# Designing an antibody Fv against a Brevibacillus thioredoxin family protein

The target is a thioredoxin family protein from Brevibacillus: MEELSRTSIANILDPASSGKAAVFIYTPLCGTCKLAARMLEIVEQMLPGLPLYQVNINAMPELAEKWQVTSVPGLYLVERGVIAEKHFALHSVDFLYQQLKSFF

The starting Fv, with heavy (H:) and light (L:) chains each numbered sequentially: VH: EVKLVESGGGLVQPGGSLKLSCATSGFSLSSYSFYWVRQNSEKRLEWVAFILSVEDITFYADIVKGRFTISRDNAKNTLYLQMSRLKSEDTAMYYCTRQDVVTLDDDDYVPPLGDWGQGTLVTVSA VL: DIQMTQTTSSLSASLGDRVTISCRASQDVGNLVNWYQQKPDGTVKLLIFYTDYLHSGVPSRFSGSGSGTDYSLTISNLEQEDIATYFCQQVDYISTTFGGGTKLEIL

Here is the predicted structure of the unmutated complex.
């Protein structure tokens, strides 16, 4: 998964964007975040070319405030700069595959 | 009651083939992901094959890639391991095991191996 | 690959003893460590998952602890049925690595 820069997140948040994106929110030293990241890496192999990104929320507190992030891990599905879905129950590769395949 | 029962092990010569079966009951086979895990003569456990519940997508350990194939037949509630071009290093007890999804106190999830079969012995010897 | 090392391959103890089995990871595994019991007949059961969560039906005399690279399984008040080999496991969802096992014998 690609780590989001502030420039890249600005493009994803732009309402003029027609694209969809998935953003994985994590913190370092979070065991369940490491597991969820591995699950999403497997989904990337199954669905190549997904605009799937990750962000260390400690490094981007402005996003934490804007999206009201209160827990990690989290998966945010974004369309045209707006959050369409939030997922905190990241329980399996099977679940994540179905959600991402359905959204994209 | 969740049950997993392996069969099909035996003595085979190097270069030979075997097909292992894992009969399942007490749950919907299509709802779970599964491993084949083997234990060699030194008692070391290692995963060899994995099948996802979704679309039967499969993964293999490097040492068996291209030689082993994991599959399932949901109508028969059975998992399979097709082993080909067997080597002496493949001598092991072969277990099938179900990947669970377990909720932690904070609503996070982890996938332990909660249910194991009894194992079936494969011996590869000249 | 992450290596899981159980330095002690065999332990002897008496009934009623408290024993601790150690497992070391080659890198920080974020508490994604499980423990399994293998009975002499080859039967494998999950004991502990995510460092210190007790699996359903497992006696409370079993406990787990650890963080980072160092993890342990403790058996309090050892019973005859606890004769087994104990394995730690790190989890990377699909790819997974087991320790070499610690065989527990009762004197």
């Amino acid at each position: 998964m690609e780590e989001l820069s502030r420039t890249s997140i600005a493009n994803i948040l732009d309402p003029a964007s027609s694209g969809k994106a998935a953003v994985f929110i994590y913190t370092p030293l979070c065991g369940t975040c490491k597991l969820a990241a591995r699950m999403l890496e497997i989904v990337e192999q199954m669905l190549p070319g997904l605009p799937l990104y990750q962000v260390n929320i400690n490094a981007m507190p402005e996003l934490a405030e804007k999206w009201q992030v209160t827990s990690v891990p989290g998966l945010y599905l974004v369309e045209r700069g707006v959050i369409a879905e939030k997922h905190f129950a990241l329980h399996s590769v099977d679940f994540l595959y179905q959600q991402l395949k359905s959204f994209f | 009651e969740v049950k997993l029962v392996e069969s099909g092990g035996g003595l085979v010569q190097p270069g030979g083939s075997l097909k292992l079966s894992c009969a399942t009951s007490g749950f919907s086979l299509s709802s779970y992901s599964f491993y084949w895990v083997r234990q060699n003569s030194e008692k070391r456990l290692e995963w060899v094959a994995f099948i996802l519940s979704v679309e039967d997508i499969t993964f293999y350990a490097d040492i068996v890639k291209g030689r082993f194939t994991i599959s399932r037949d949901n109508a028969k509630n059975t998992l399979y391991l097709q082993m080909s071009r067997l080597k002496s290093e493949d001598t092991a007890m072969y277990y099938c095991t179900r990947q669970d999804v377990v909720t932690l106190d904070d609503d996070d999830y982890v996938p332990p191996l909660g249910d194991w079969g009894q194992g079936t012995l494969v011996t590869v010897s000249a | 690959d992450i290596q899981m090392t159980q330095t002690t391959s065999s332990l002897s103890a008496s009934l009623g003893d408290r024993v601790t089995i150690s497992c070391r990871a080659s890198q920080d595994v974020g508490n994604l460590v499980n423990w399994y019991q293998q009975k002499p007949d080859g039967t494998v059961k999950l004991l502990i998952f995510y460092t210190d969560y007790l699996h359903s039906g497992v006696p409370s005399r079993f406990s787990g602890s650890g963080s980072g690279t160092d993890y342990s399984l403790t058996i309090s008040n050892l019973e005859q049925e606890d004769i087994a080999t104990y394995f730690c496991q790190q989890v990377d969802y699909i790819s997974t690595t087991f320790g070499g096992g610690t065989k527990l014998e009762i004197l």

Every structure and binding effect here is computed, so each is a plausible guess rather than a measurement.

Design 1. Phenylalanine in place of L:Leu32 and alanine in place of L:Asp92 are predicted to weaken binding greatly. The leucine lies against target Gly31 and Leu35, and the aspartate forms a salt bridge with target Arg38. No reliable complex emerges, so crowding by the ring and loss of the charge are only possible explanations.

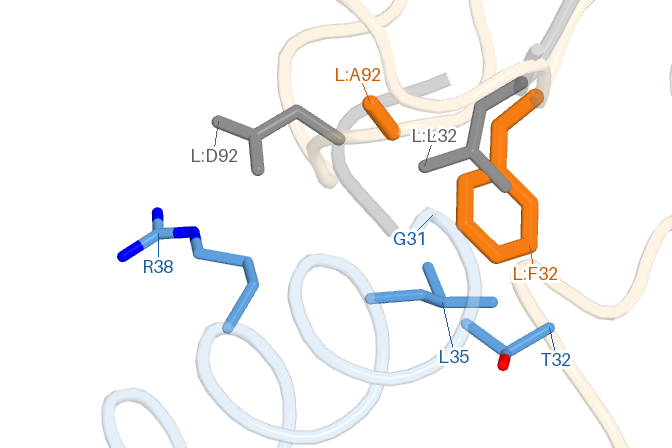
L:Leu32 to phenylalanine and L:Asp92 to alanine, overlaid on the earlier pose, with old side chains gray, new ones orange, and target residues including Leu35 and Arg38 blue. Only one of the repeated predictions is pictured each time, with dashes for its possible hydrogen bonds; the description keeps to bonds found in a majority of the models.

Design 2. With phenylalanine in place of L:Leu32 and glutamate in place of L:Asp92, predicted affinity again decreases sharply. Keeping the negative charge does not restore a trustworthy pose. That casts suspicion on the phenylalanine, although the longer acid may also fit poorly.

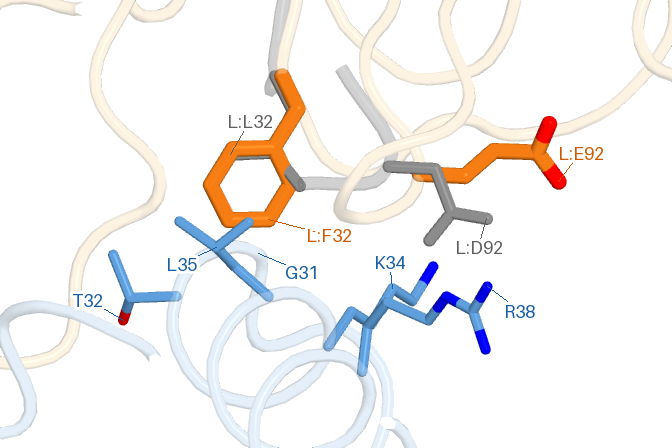
L:Leu32 to phenylalanine and L:Asp92 to glutamate, overlaid on the earlier pose near target Leu35 and Arg38.

Design 3. Alanine in place of H:Val54 and valine in place of L:Leu32 are computed to be very unfavorable. H:Val54 normally rests on target Asp94 and Tyr97. Both mutations shorten contacting side chains and may leave gaps, but the docking is too uncertain to tell.

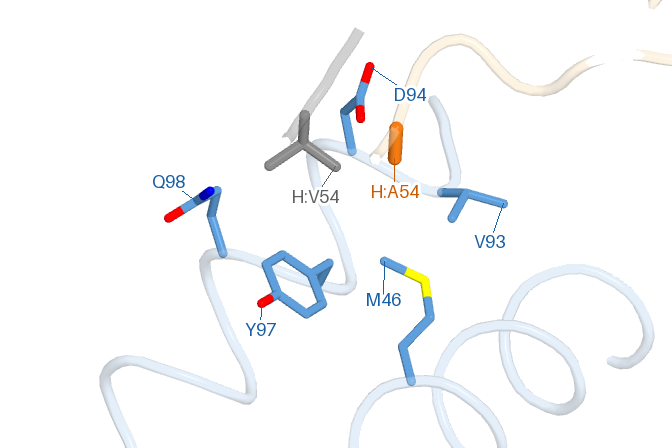
H:Val54 to alanine, near target Asp94 and Tyr97.

Design 4. With asparagine in place of H:Asp108, valine in place of H:Pro112 and proline in place of L:Tyr93, the Fv is expected to be a much stronger binder and becomes the best design so far. L:Pro93 gives up the tyrosine's hydrogen bond to the target Val93 backbone, but keeps its packing on Leu35, Met39 and Val93 and adds Arg38 and Ile42. H:Asn108 retains a hydrogen bond to target Thr32, and H:112 makes no lasting contact either way. Elsewhere, H:Val54, H:Ile57 and H:Phe59 gain target Gln98, Tyr97 and Met46, respectively. The compact proline may let the Fv settle onto this largely hydrophobic surface, though its contribution is not isolated.

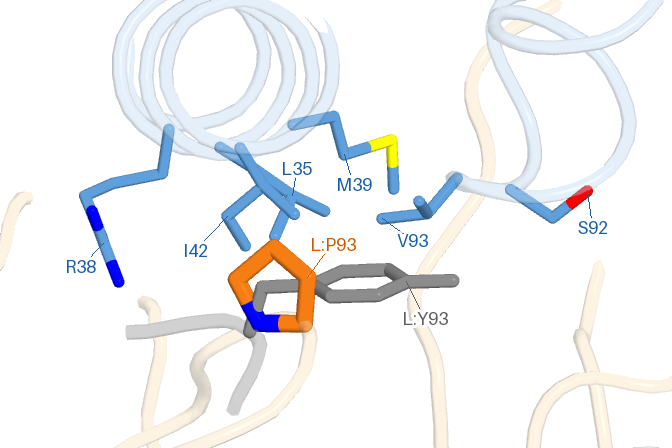
L:Tyr93 to proline, among target Leu35, Arg38, Met39, Ile42 and Val93.

Design 5. Threonine in place of H:Ser53 and tyrosine in place of L:Asp92 are predicted to weaken binding relative to design 4. The threonine preserves hydrogen bonding to target Asp94, while the tyrosine exchanges the salt bridge to target Arg38 for packing. New backbone hydrogen bonds appear nearby, but the lost charge pairing may outweigh them.

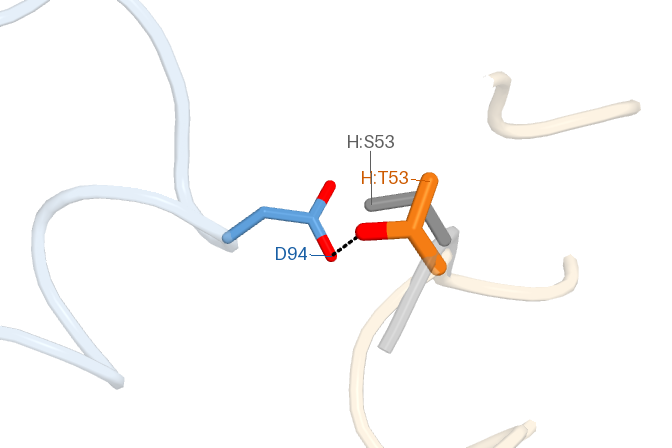
H:Ser53 to threonine, beside target Asp94.

Design 6. Leucine in place of both H:Phe59 and L:Ile94 brings a large decrease in predicted affinity. The phenylalanine spans target Ile42 and Met46, whereas its replacement holds neither. L:Leu94 still meets Ile42, making the missing ring the likelier cause.

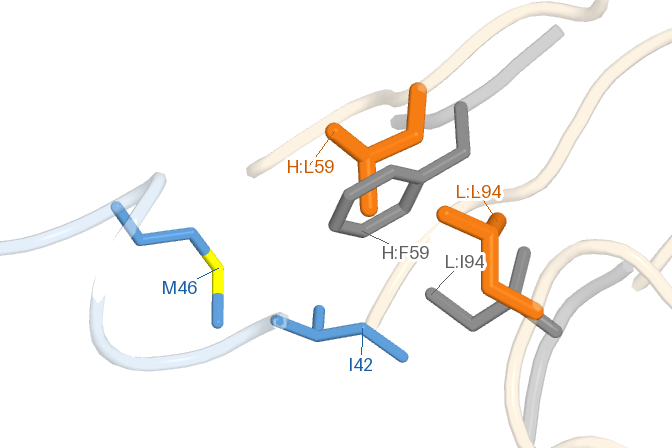
H:Phe59 and L:Ile94 to leucine, near target Ile42 and Met46.

Design 7. Isoleucine in place of H:Leu52 and lysine in place of H:Val110 are computed to be strongly unfavorable. Leucine sits against target Met46, Val93 and Asp94, which isoleucine, branching nearer the backbone, only grazes. The lysine hydrogen-bonds to target Thr32, but L:Tyr50 loses target Gly31 and Thr32, and H:Val101 loses target His91. The polar gain seems poor compensation for this packing.

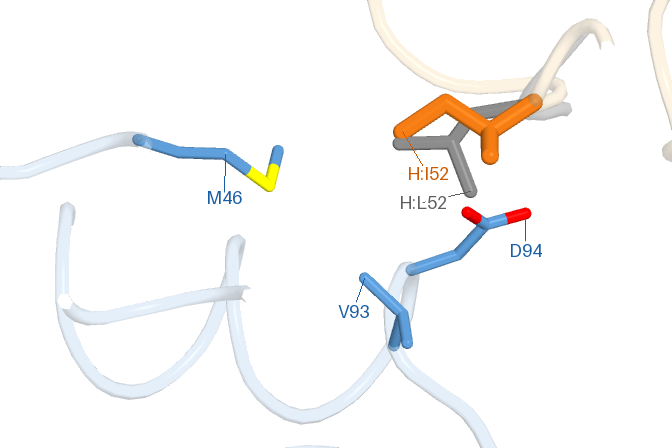
H:Leu52 to isoleucine, near target Met46, Val93 and Asp94.

Design 8. With tryptophan in place of H:Tyr109, isoleucine in place of L:Val29 and arginine in place of L:Pro93, a far weaker binder is expected. Beforehand, the tyrosine contacts target Ala89 and His91, and the valine brushes target Lys34. The variant cannot be placed reliably. A long, charged arginine probably suits the proline's site badly, especially beside target Arg38, but the other mutations may contribute.

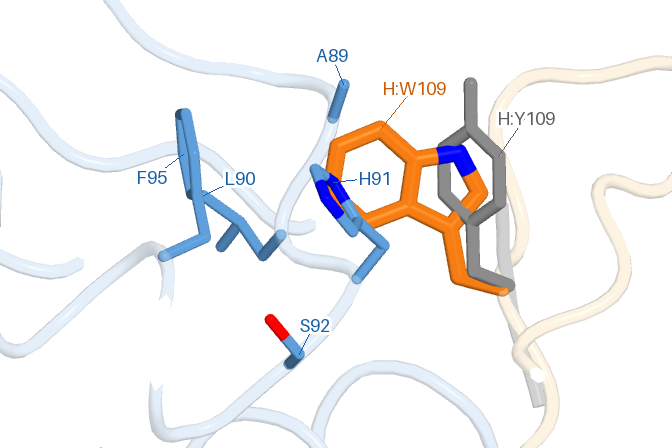
H:Tyr109 to tryptophan, overlaid on the earlier pose near target Ala89, Leu90 and His91.

Design 9. Histidine in place of H:Leu104, methionine in place of L:Leu32 and glutamate in place of L:Asp92 are predicted to weaken binding substantially. Both light-chain replacements keep their contacts, salt bridge included. H:104 loses a marginal touch on target Thr32 and L:Tyr50 loses target Gly31, which hardly explains so large a drop.

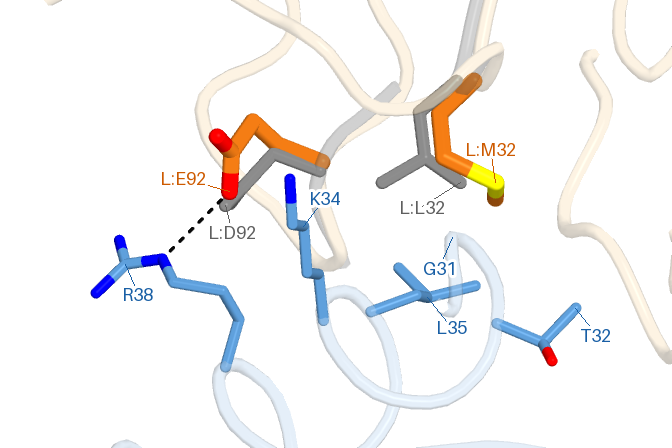
L:Leu32 to methionine and L:Asp92 to glutamate, near target Gly31, Leu35 and Arg38.

Design 10. Methionine in place of H:Leu104, phenylalanine in place of H:Asn108 and valine in place of L:Gly30 leave predicted affinity about level and are not kept. The valine reaches target Leu29, Cys30 and Gly31, while the methionine stays peripheral. Losses may cancel this gain: target Thr32 loses its hydrogen bond from H:108 and its packing with L:Tyr50, and H:Val101 leaves target His91.

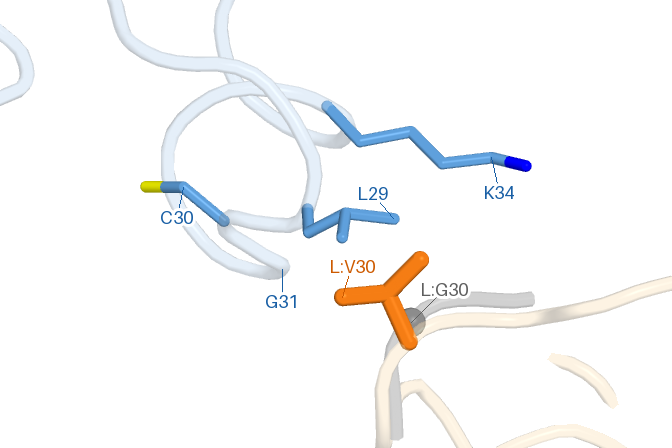
L:Gly30 to valine, near target Leu29, Cys30 and Gly31.

Design 11. Glutamate in place of H:Leu52, tryptophan in place of H:Leu104 and glycine in place of L:Asp92 are computed to be highly unfavorable. There is no dependable pose to inspect. Plausible costs are the missing salt bridge and an acid placed against target Met46 and Val93, close to the like-charged Asp94.

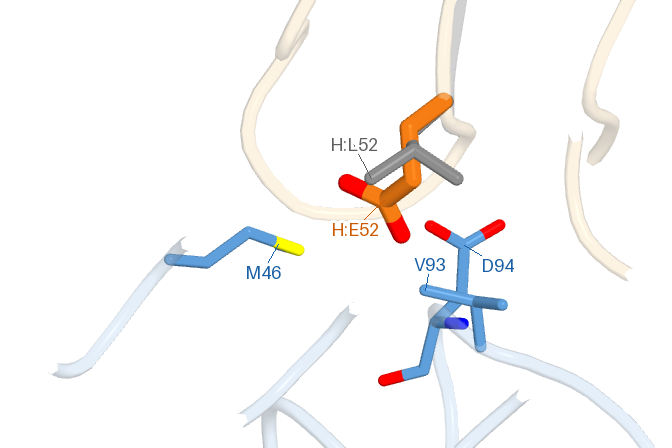
H:Leu52 to glutamate, overlaid on the earlier pose near target Met46, Val93 and Asp94.

Design 12. Phenylalanine in place of H:Ile57 and valine in place of L:Ile94 are predicted to strengthen binding, making this the best design so far. Their target partners are unchanged: Met46 and Tyr97 for H:57, Ile42 for L:94. An aromatic ring may fit methionine and tyrosine better, but the contacts do not settle the cause.

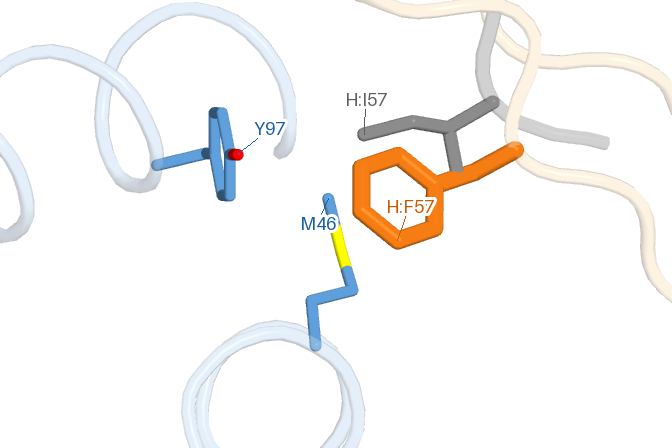
H:Ile57 to phenylalanine, beside target Met46 and Tyr97.

Design 13. With histidine in place of H:Val101, tyrosine in place of H:Asp107 and leucine in place of L:Gly30, predicted affinity increases, and this becomes the best design so far. Where glycine scarcely reaches the target, leucine covers its Leu29, Cys30, Gly31 and Lys34. H:101 shifts from target His91 to Ser92, H:107 stays on target Phe88 and Ala89, and H:Tyr109 loses Ala89. The leucine's added packing is an attractive explanation, though any of these mutations could contribute.

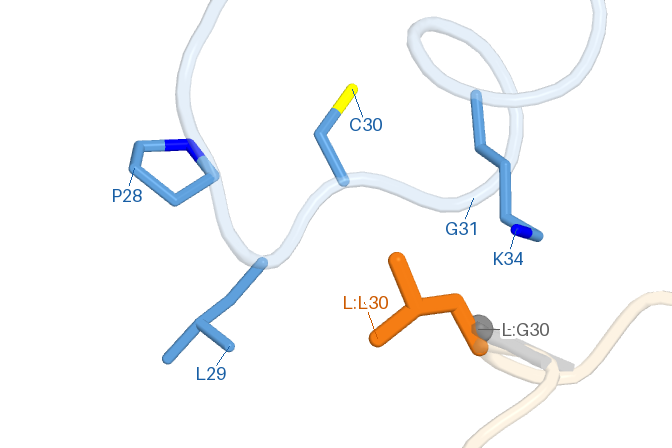
L:Gly30 to leucine, near target Leu29, Cys30, Gly31 and Lys34.

Design 14. Aspartate in place of H:Tyr107 and glutamine in place of L:Leu30 are computed to be roughly neutral, so design 13 stands. The aspartate still meets target Phe88 and Ala89, suggesting the ring is dispensable. Glutamine keeps target Leu29 and Lys34 and hydrogen-bonds to the Cys30 backbone, perhaps offsetting lost packing on Gly31.

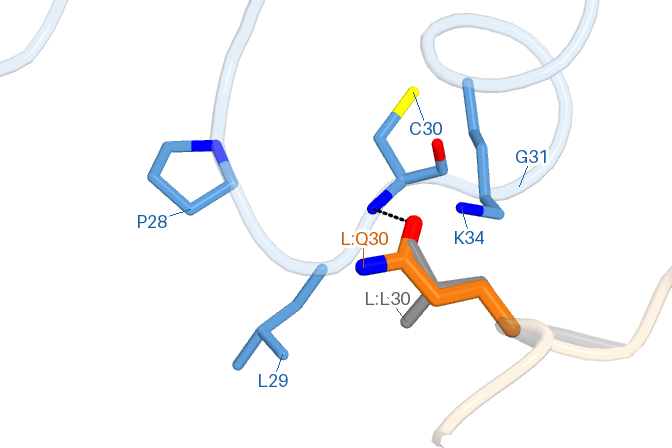
L:Leu30 to glutamine, near target Leu29, Cys30 and Lys34.

Design 15. With tyrosine in place of H:Val54 and leucine in place of L:Tyr50, the Fv is expected to be a weaker binder. H:54 keeps target Tyr97 but trades Asp94 for Gln98. L:Leu50 no longer holds target Gly31 and Thr32, and L:Pro93 slips off target Leu35, so thinner light-chain packing may be responsible.

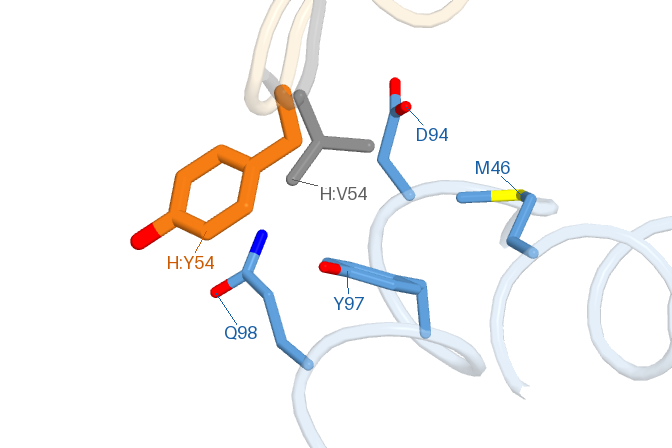
H:Val54 to tyrosine, near target Asp94, Tyr97 and Gln98.

Design 16. Serine in place of H:Asp56 and glutamate in place of H:Asp100 make little difference to predicted affinity and are dropped. Consistent with that, neither position steadily engages the target before or after.

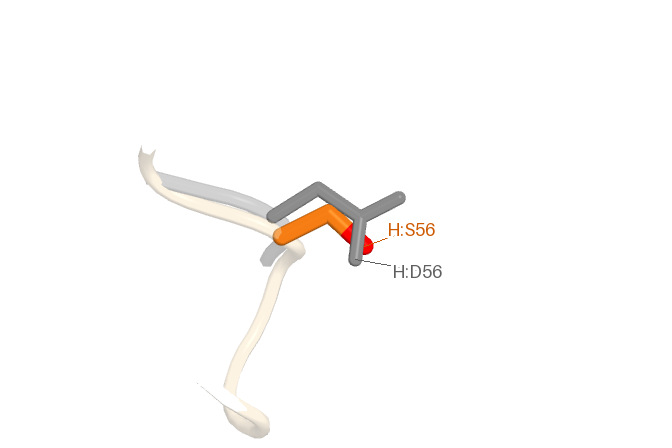
H:Asp56 to serine, with no target residue near enough to show.

Design 17. Leucine in place of H:Val54 and glycine in place of L:Asp28 are predicted to leave binding much the same and are not adopted. The leucine adds target Gln98, and L:28 remains at the fringe of target Lys34. Meanwhile L:Leu32 loses target Gly31 and L:Pro93 loses target Val93, possibly balancing the gain.

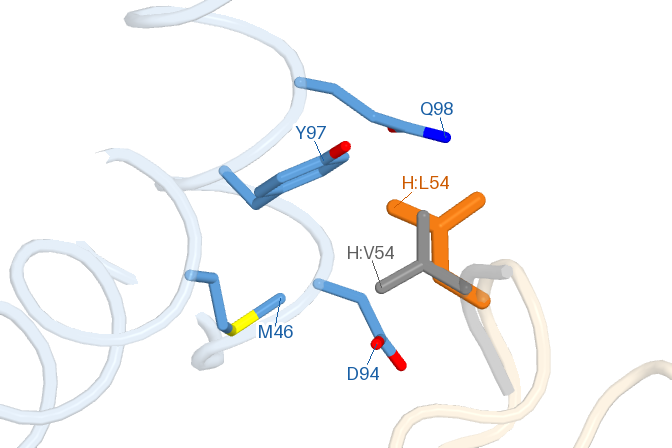
H:Val54 to leucine, near target Asp94, Tyr97 and Gln98.

Design 13 is the best overall and is expected to be a much stronger binder than the starting Fv. It carries H:Phe57, H:His101, H:Tyr107, H:Asn108, H:Val112, L:Leu30, L:Pro93 and L:Val94.

Its sequence: VH: EVKLVESGGGLVQPGGSLKLSCATSGFSLSSYSFYWVRQNSEKRLEWVAFILSVEDFTFYADIVKGRFTISRDNAKNTLYLQMSRLKSEDTAMYYCTRQDHVTLDDYNYVPVLGDWGQGTLVTVSA VL: DIQMTQTTSSLSASLGDRVTISCRASQDVLNLVNWYQQKPDGTVKLLIFYTDYLHSGVPSRFSGSGSGTDYSLTISNLEQEDIATYFCQQVDPVSTTFGGGTKLEIL

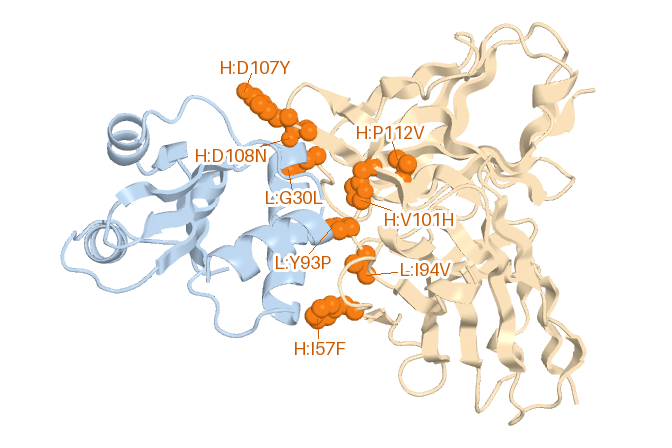
The final complex, with the target pale blue, the binder pale orange and the mutated side chains as orange spheres.

The predictions favor closely fitted nonpolar side chains over target Leu35, Met39, Ile42, Met46 and Val93: proline at L:93, valine at L:94, leucine at L:32 and H:52, and phenylalanine at H:57 and H:59. Around target Leu29 to Lys34 they favor tyrosine at L:50 and leucine or glutamine at L:30. The retained polar anchors pair L:Asp92 with target Arg38, H:Ser53 with target Asp94, and H:Glu55 with target Tyr97 and Lys101, while H:Tyr109 rests on target His91. Since the mutations come in groups, individual preferences remain inferences. With that caution, the predictions argue against replacing L:Leu32 or L:Asp92, even conservatively, removing the rings at H:59 or L:50, or putting a charge at H:52 or L:93.